Biochemist: The target is a ProQ/FinO family protein from Caballeronia.

Target sequence: MHTIGKLQKRFPLAFPKNPAPKVPLKVGIFEDLMKHAEELKLNEKELRSAIKVWCRGNRYWTCLVQGASRIDLAGEKAGEVSTADAERAVYLETNRLARSAPAPAPKAAEAAE

Starting minibinder: QNFLENLSEEELKNLKEEVIIEVYFYLKEVGPKPEELSIEAVKESIEEILSDEEEAKYYLSNEELIDEIFDAVEEELSQ

Structural biologist: All structures and binding outcomes here are predicted, not measured.

Biochemist: What happens with binder Glu29 to Leu? The glutamate, in helix 1, touches target Cys55, hydrogen-bonds to Tyr60 and pairs with Arg70.

Structural biologist: The mutant is predicted to bind better and becomes the running best. Leucine nestles among target Leu25, Ile29, Ile51 and Cys55, with backbone hydrogen bonds to Ile29 and Phe30. This greasy patch probably prefers a nonpolar partner.

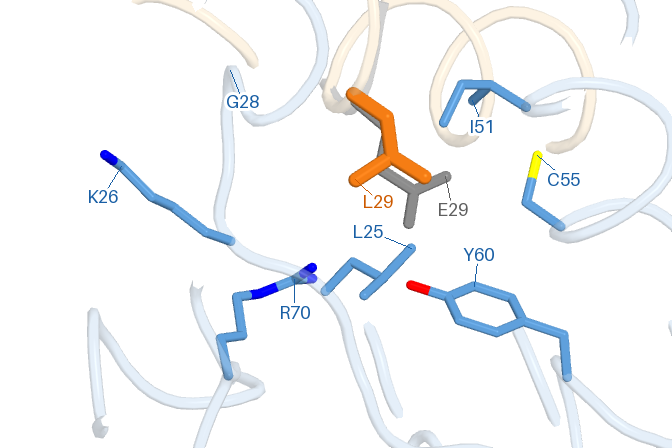
Binder Glu29 to Leu (old side chain gray, new orange), with target Leu25, Ile51, Cys55 and Arg70 in blue. Here and below, any dashes link polar atoms that lie close in one sampled model; the description keeps to bonds found in a majority of the models.

Biochemist: And binder Lys28 to Ala? Lysine touches target Val27 and pairs with Asp85, near the positive Arg70.

Structural biologist: It ranks about the same and is not kept. Only the backbone bond to target Gly28 remains; lost attraction may offset relieved repulsion.

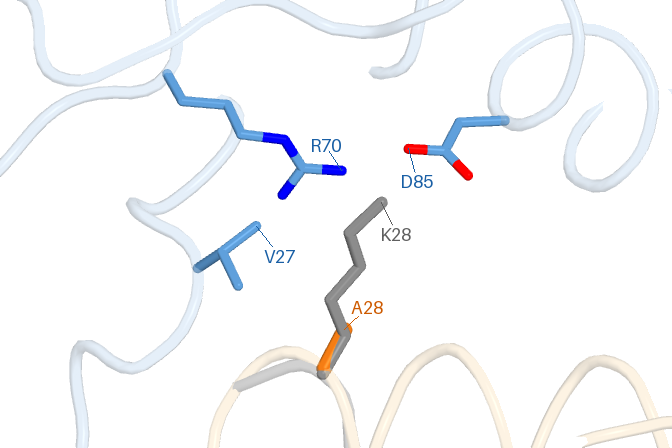
Binder Lys28 to Ala, with target Val27, Arg70 and Asp85.

Biochemist: In helix 4, binder Glu76 forms a salt bridge with target Arg88. What about Glu76 to Met?

Structural biologist: The calculation favors it, so it stays. Methionine lies against target Arg88, which regains a hydrogen bond from binder Tyr24, perhaps compensating for the bridge.

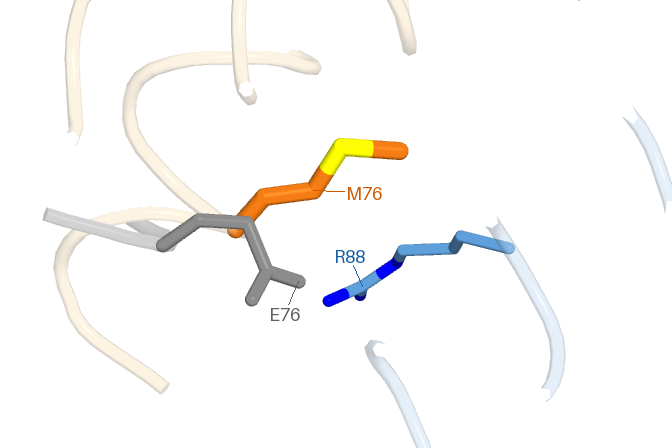
Binder Glu76 to Met, with target Arg88.

Biochemist: Take binder Glu17 to Asp, Ile21 to Val, Phe25 to Gln and Leu29 to Ile. The first two touch target Tyr91, the ring contacts Trp61, Leu64, Ala89 and Leu92, and leucine occupies the greasy patch.

Structural biologist: This ranks far lower. Valine and isoleucine keep their partners, but aspartate and glutamine hardly reach theirs. Losing the ring is a plausible cause, though not isolated.

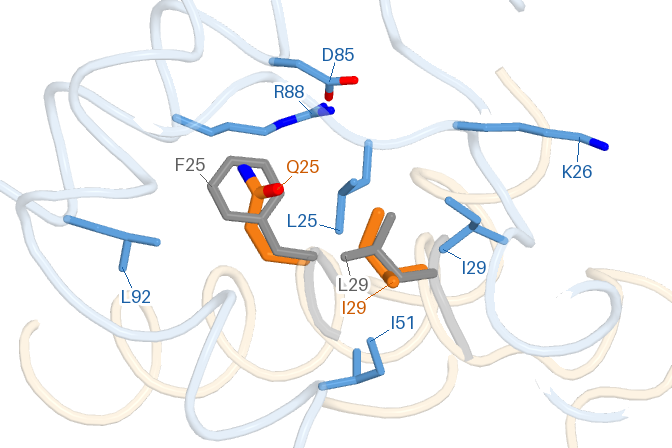
Binder Leu29 to Ile and Phe25 to Gln, with target Leu25, Ile51, Arg88 and Leu92.

Biochemist: How about binder Glu17 to Trp, beside target Tyr91?

Structural biologist: Predicted binding hardly moves, so glutamate stays. The larger side chain still finds only target Tyr91.

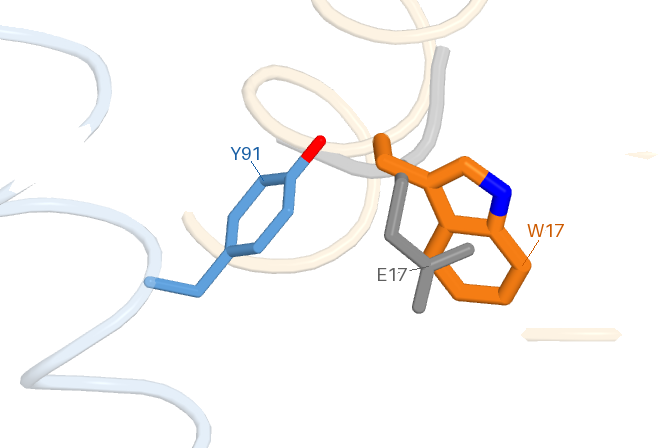
Binder Glu17 to Trp, with target Tyr91.

Biochemist: Consider binder Glu22 to Met, Tyr26 to Phe and Ile49 to Leu. Glutamate bridges to target Arg56 and Arg99, tyrosine touches Lys52, and isoleucine, in helix 2, meets Arg56.

Structural biologist: Together they are expected to enhance affinity, and all carry forward. Methionine contacts target Leu92 and Arg96, leucine meets Lys52, and phenylalanine spans Arg48, Ile51, Lys52 and Cys55. Broader nonpolar contact may explain the joint gain.

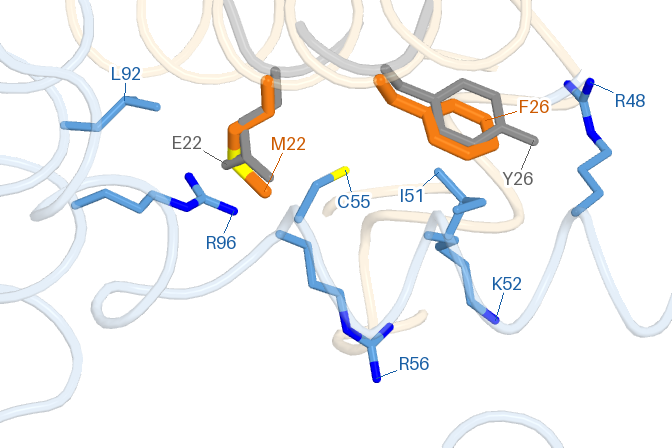
Binder Glu22 to Met and Tyr26 to Phe, with target Ile51, Cys55, Leu92 and Arg96.

Biochemist: What of binder Glu11 to Ile, Glu18 to Asp and Leu29 to Tyr? The first grazes target Arg99, the second bridges to Arg96 and Arg99, and the third touches Ile51.

Structural biologist: The mutant is predicted to bind worse. Isoleucine has no steady partner, aspartate loses both bridges, and tyrosine leaves target Ile51 while hydrogen-bonding to Tyr60 and Arg70. Aspartate may be too short, or tyrosine too bulky.

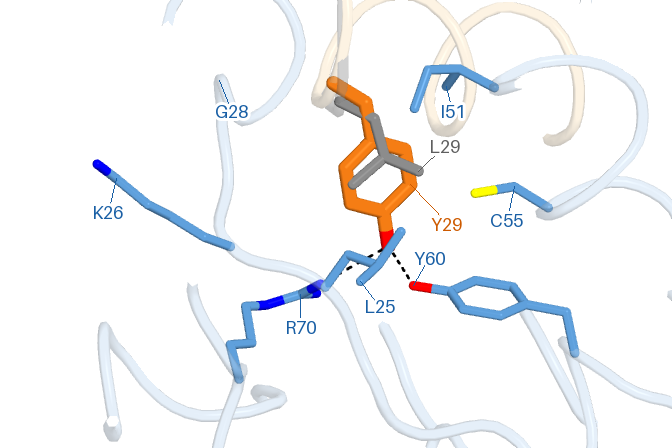
Binder Leu29 to Tyr, with target Ile51, Tyr60 and Arg70.

Biochemist: And binder Ile21 to Gln with Phe25 to Leu? Both originals lie against target Arg88 and Leu92.

Structural biologist: The calculation strongly disfavors the pair. Glutamine keeps its neighbors and hydrogen-bonds to target Arg88, but leucine retains only Leu64, suggesting it cannot fill the ring's space.

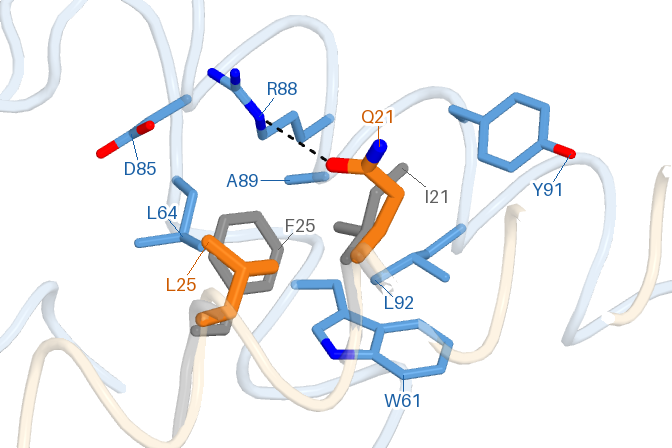
Binder Phe25 to Leu and Ile21 to Gln, with target Trp61, Leu64, Arg88 and Leu92.

Biochemist: What does binder Glu17 to Met do at the contact with target Tyr91?

Structural biologist: It ranks level with the running best and is set aside. The same lone contact persists, apparently indifferent to charge.

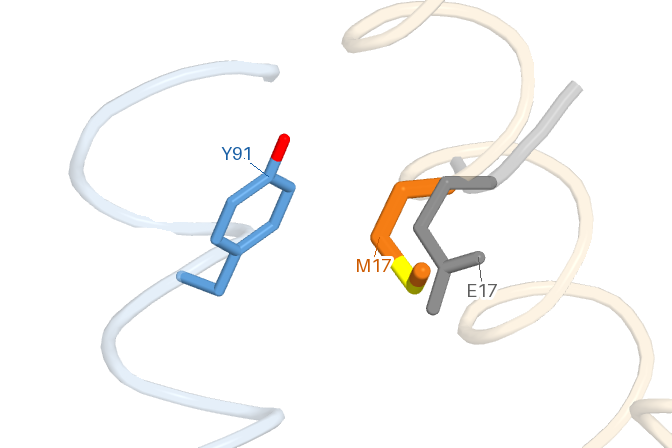
Binder Glu17 to Met, with target Tyr91.

Biochemist: Now binder Phe26 to Trp, Val30 to Arg and Glu48 to Tyr? The first two share target Ile51, and glutamate pairs with Arg48.

Structural biologist: These are expected to reduce affinity. Tryptophan gains target Phe30 but loses Lys52 and Cys55, arginine only skims the surface, and tyrosine trades the bridge for contact with Lys52. Poorer nonpolar fit and lost charge pairing could both contribute.

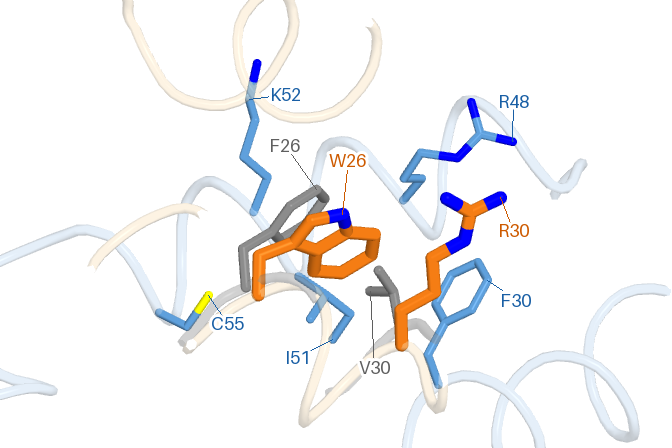
Binder Phe26 to Trp and Val30 to Arg, with target Phe30, Arg48 and Ile51.

Biochemist: Take binder Leu15 to Gly, Glu18 to Ile, Tyr24 to Trp and Lys28 to Trp. The first two engage target Arg99, the others Asp85.

Structural biologist: Predicted binding is far worse. The tryptophans keep some contacts, but the first two positions release target Arg99, and the edited residues' salt bridges vanish. Glycine may also loosen the helix.

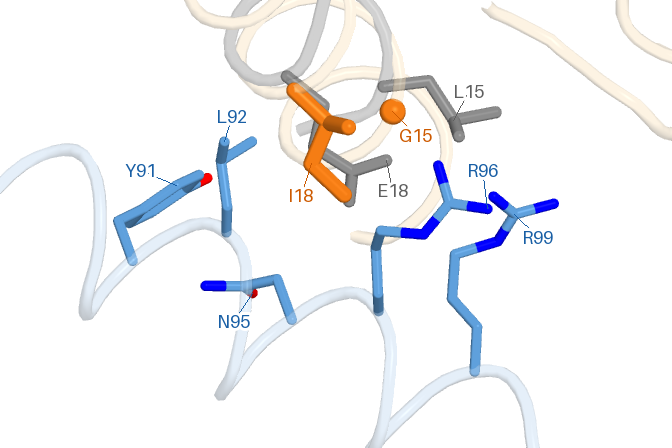
Binder Glu18 to Ile and Leu15 to Gly, with target Leu92, Arg96 and Arg99.

Biochemist: What about binder Asn14 to Ser with Lys28 to Ala? Asparagine brushes target Tyr91 and Arg99, while lysine pairs with Asp85.

Structural biologist: This ranks higher and becomes the running best. Serine hydrogen-bonds to target Tyr91, and alanine keeps the backbone bond to Gly28. Alanine alone is neutral in an earlier background, which hints that the new bond helps.

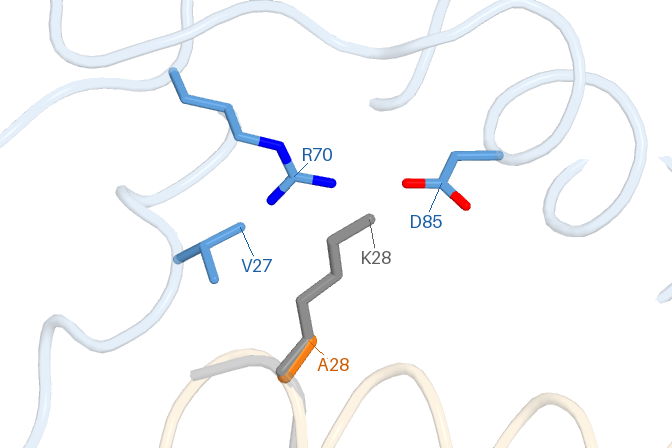
Binder Lys28 to Ala, with target Val27, Arg70 and Asp85.

Biochemist: And binder Glu18 to Lys, Tyr24 to Asn, Ala28 to Leu and Ser51 to Val? Glutamate holds target Arg96 and Arg99, tyrosine meets Asp85 and Arg88, alanine bonds to Gly28, and the loop serine is free.

Structural biologist: A large drop in affinity is expected. Leucine adds target Val27 and valine grazes Arg56, but asparagine loses Arg88 and lysine loses both bridges. A positive charge probably suits those arginines poorly.

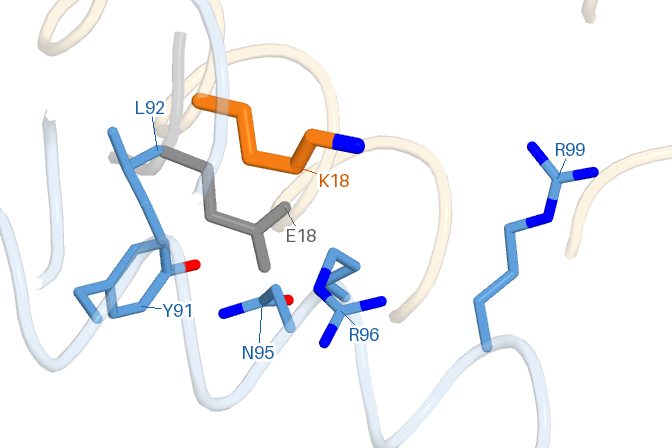
Binder Glu18 to Lys, with target Asn95, Arg96 and Arg99.

Biochemist: Consider binder Ser14 to Asn, Met22 to Glu and Met76 to Leu, where the partners include target Tyr91, Leu92 and Arg88, respectively.

Structural biologist: The mutant ranks lower. Glutamate bridges to target Arg56 and Arg96, but binder Glu18 loses its bridge to the latter, perhaps through competition. Asparagine and leucine make only glancing contact.

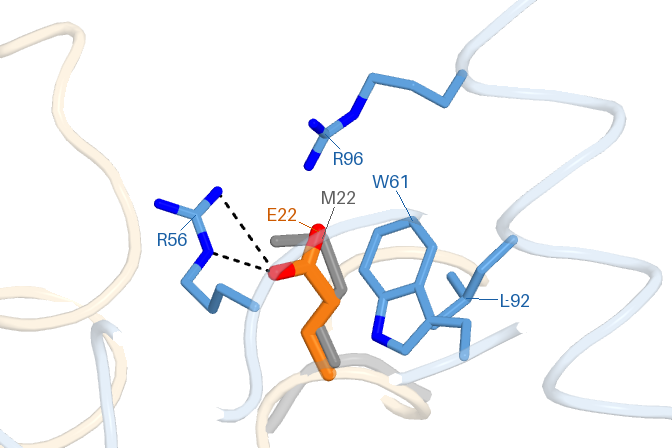
Binder Met22 to Glu, with target Arg56, Trp61, Leu92 and Arg96.

Biochemist: How do binder Leu29 to Glu and Met76 to Phe fare? Leucine sits in the greasy patch, methionine against target Arg88.

Structural biologist: They are heavily disfavored by the calculation. Phenylalanine keeps target Arg88, while glutamate regains Arg70 but abandons Leu25, Ile51 and both backbone bonds. Binder Phe26 also loses contacts, so the damage may spread across the patch.

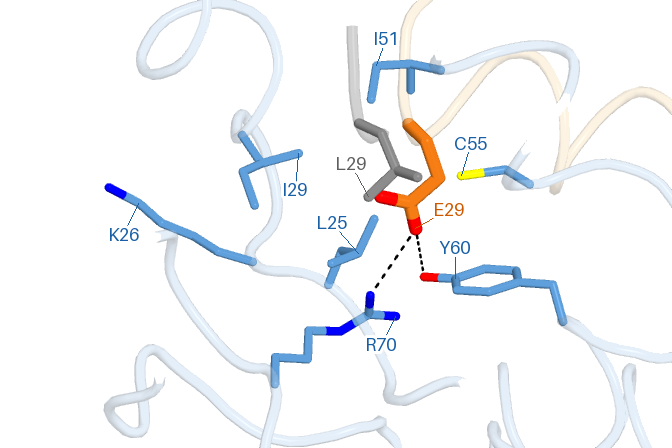
Binder Leu29 to Glu, with target Leu25, Ile51, Cys55 and Arg70.

Biochemist: What about binder Phe25 to Ser alone? The ring's neighbors include target Trp61, Leu64, Ala89 and Leu92.

Structural biologist: It is predicted to bind far worse. Serine scarcely reaches the target, probably leaving a hydrophobic hollow empty.

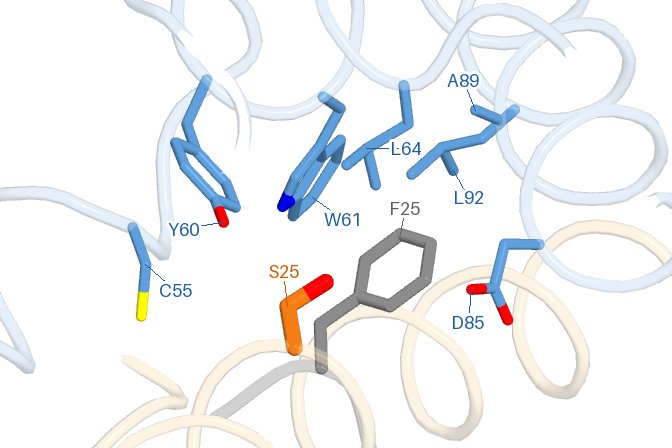
Binder Phe25 to Ser, with target Trp61, Leu64, Ala89 and Leu92.

Biochemist: Take binder Glu17 to Lys, Tyr24 to Lys and Ala28 to Tyr, at the contacts with target Tyr91, Asp85 and Gly28.

Structural biologist: The ranking is essentially unchanged, and the running best stands. Binder Lys17 keeps its partner, Lys24 pairs with target Asp85 but approaches the positive Arg88, and the new tyrosine reaches target Val27 and Arg70. Gains and costs may cancel.

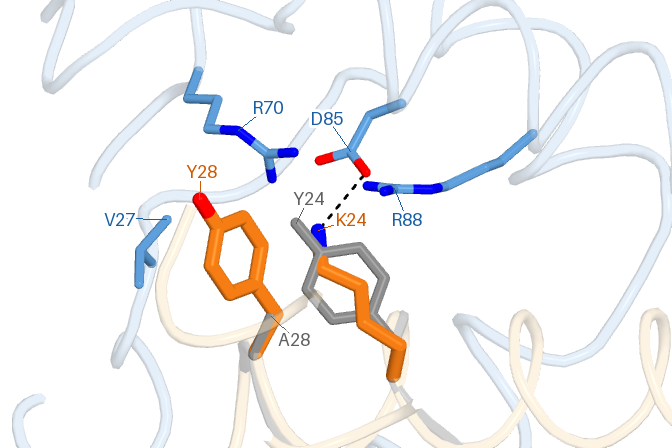
Binder Ala28 to Tyr and Tyr24 to Lys, with target Val27, Arg70, Asp85 and Arg88.

Biochemist: And binder Phe3 to Tyr, Val30 to Met, Ser51 to Glu and Glu68 to Gln? Only valine has steady partners, target Phe30 and Ile51.

Structural biologist: The calculation favors this set, and all are kept. Tyrosine meets target Pro104, methionine adds Arg48, and the new glutamate bridges to Arg56, while glutamine stays free. The wider footprint probably helps, though no edit can be singled out.

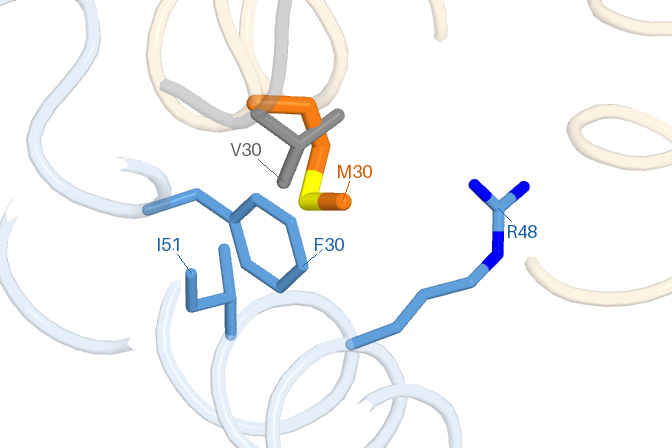
Binder Val30 to Met, with target Phe30, Arg48 and Ile51.

Biochemist: What of binder Glu17 to Met, Met22 to Gln, Glu44 to Ile and Glu48 to Asp? The first touches target Tyr91, the second Leu92 and Arg96, and the others bridge to Arg48.

Structural biologist: This is expected to reduce affinity. Methionine keeps target Tyr91, glutamine swaps Arg96 for Trp61, and both bridges to Arg48 disappear, a likely cost.

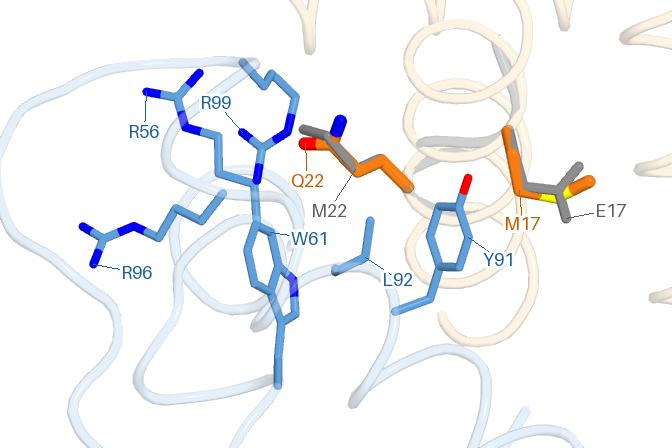
Binder Met22 to Gln and Glu17 to Met, with target Trp61, Tyr91, Leu92 and Arg96.

Biochemist: Which design is best overall?

Structural biologist: The binder carrying Tyr3, Ser14, Met22, Phe26, Ala28, Leu29, Met30, Leu49, Glu51, Gln68 and Met76, which is predicted to bind far better than the start.

Its sequence: QNYLENLSEEELKSLKEEVIIMVYFFLALMGPKPEELSIEAVKESIEELLEDEEEAKYYLSNEELIDQIFDAVEEMLSQ

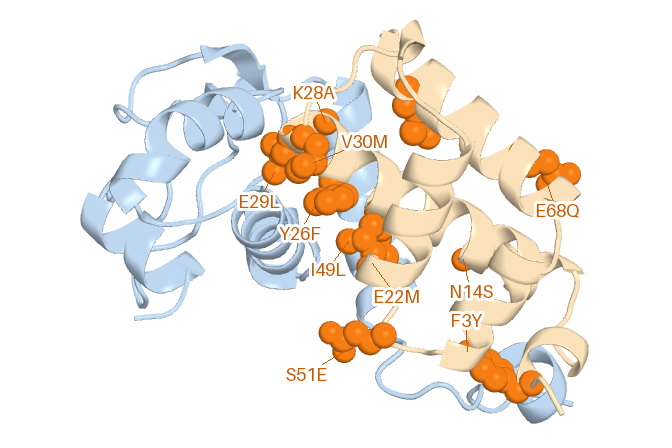
The final complex, with target pale blue, binder pale orange and side chains that differ from the start as orange spheres.

Biochemist: So what does this target want?

Structural biologist: The predictions favor a hydrophobic face on binder helix 1: Phe25 against target Trp61 and Leu64, and binder Leu29 against target Ile51 and Cys55. Binder Ile21 and Met76 add nonpolar contact, as do Met22, Phe26 and Met30, though those three are favored only within combinations. Around this core, glutamates at binder positions 18, 44, 48 and 51 meet the target's arginines, while binder positions 17 and 28 tolerate variety.

The calculations argue against shrinking binder Phe25 or returning position 29 to glutamate. Less directly, they disfavor polar replacements for binder Met22, arginine at position 30, and shortening, neutralizing or reversing the charge of Glu18.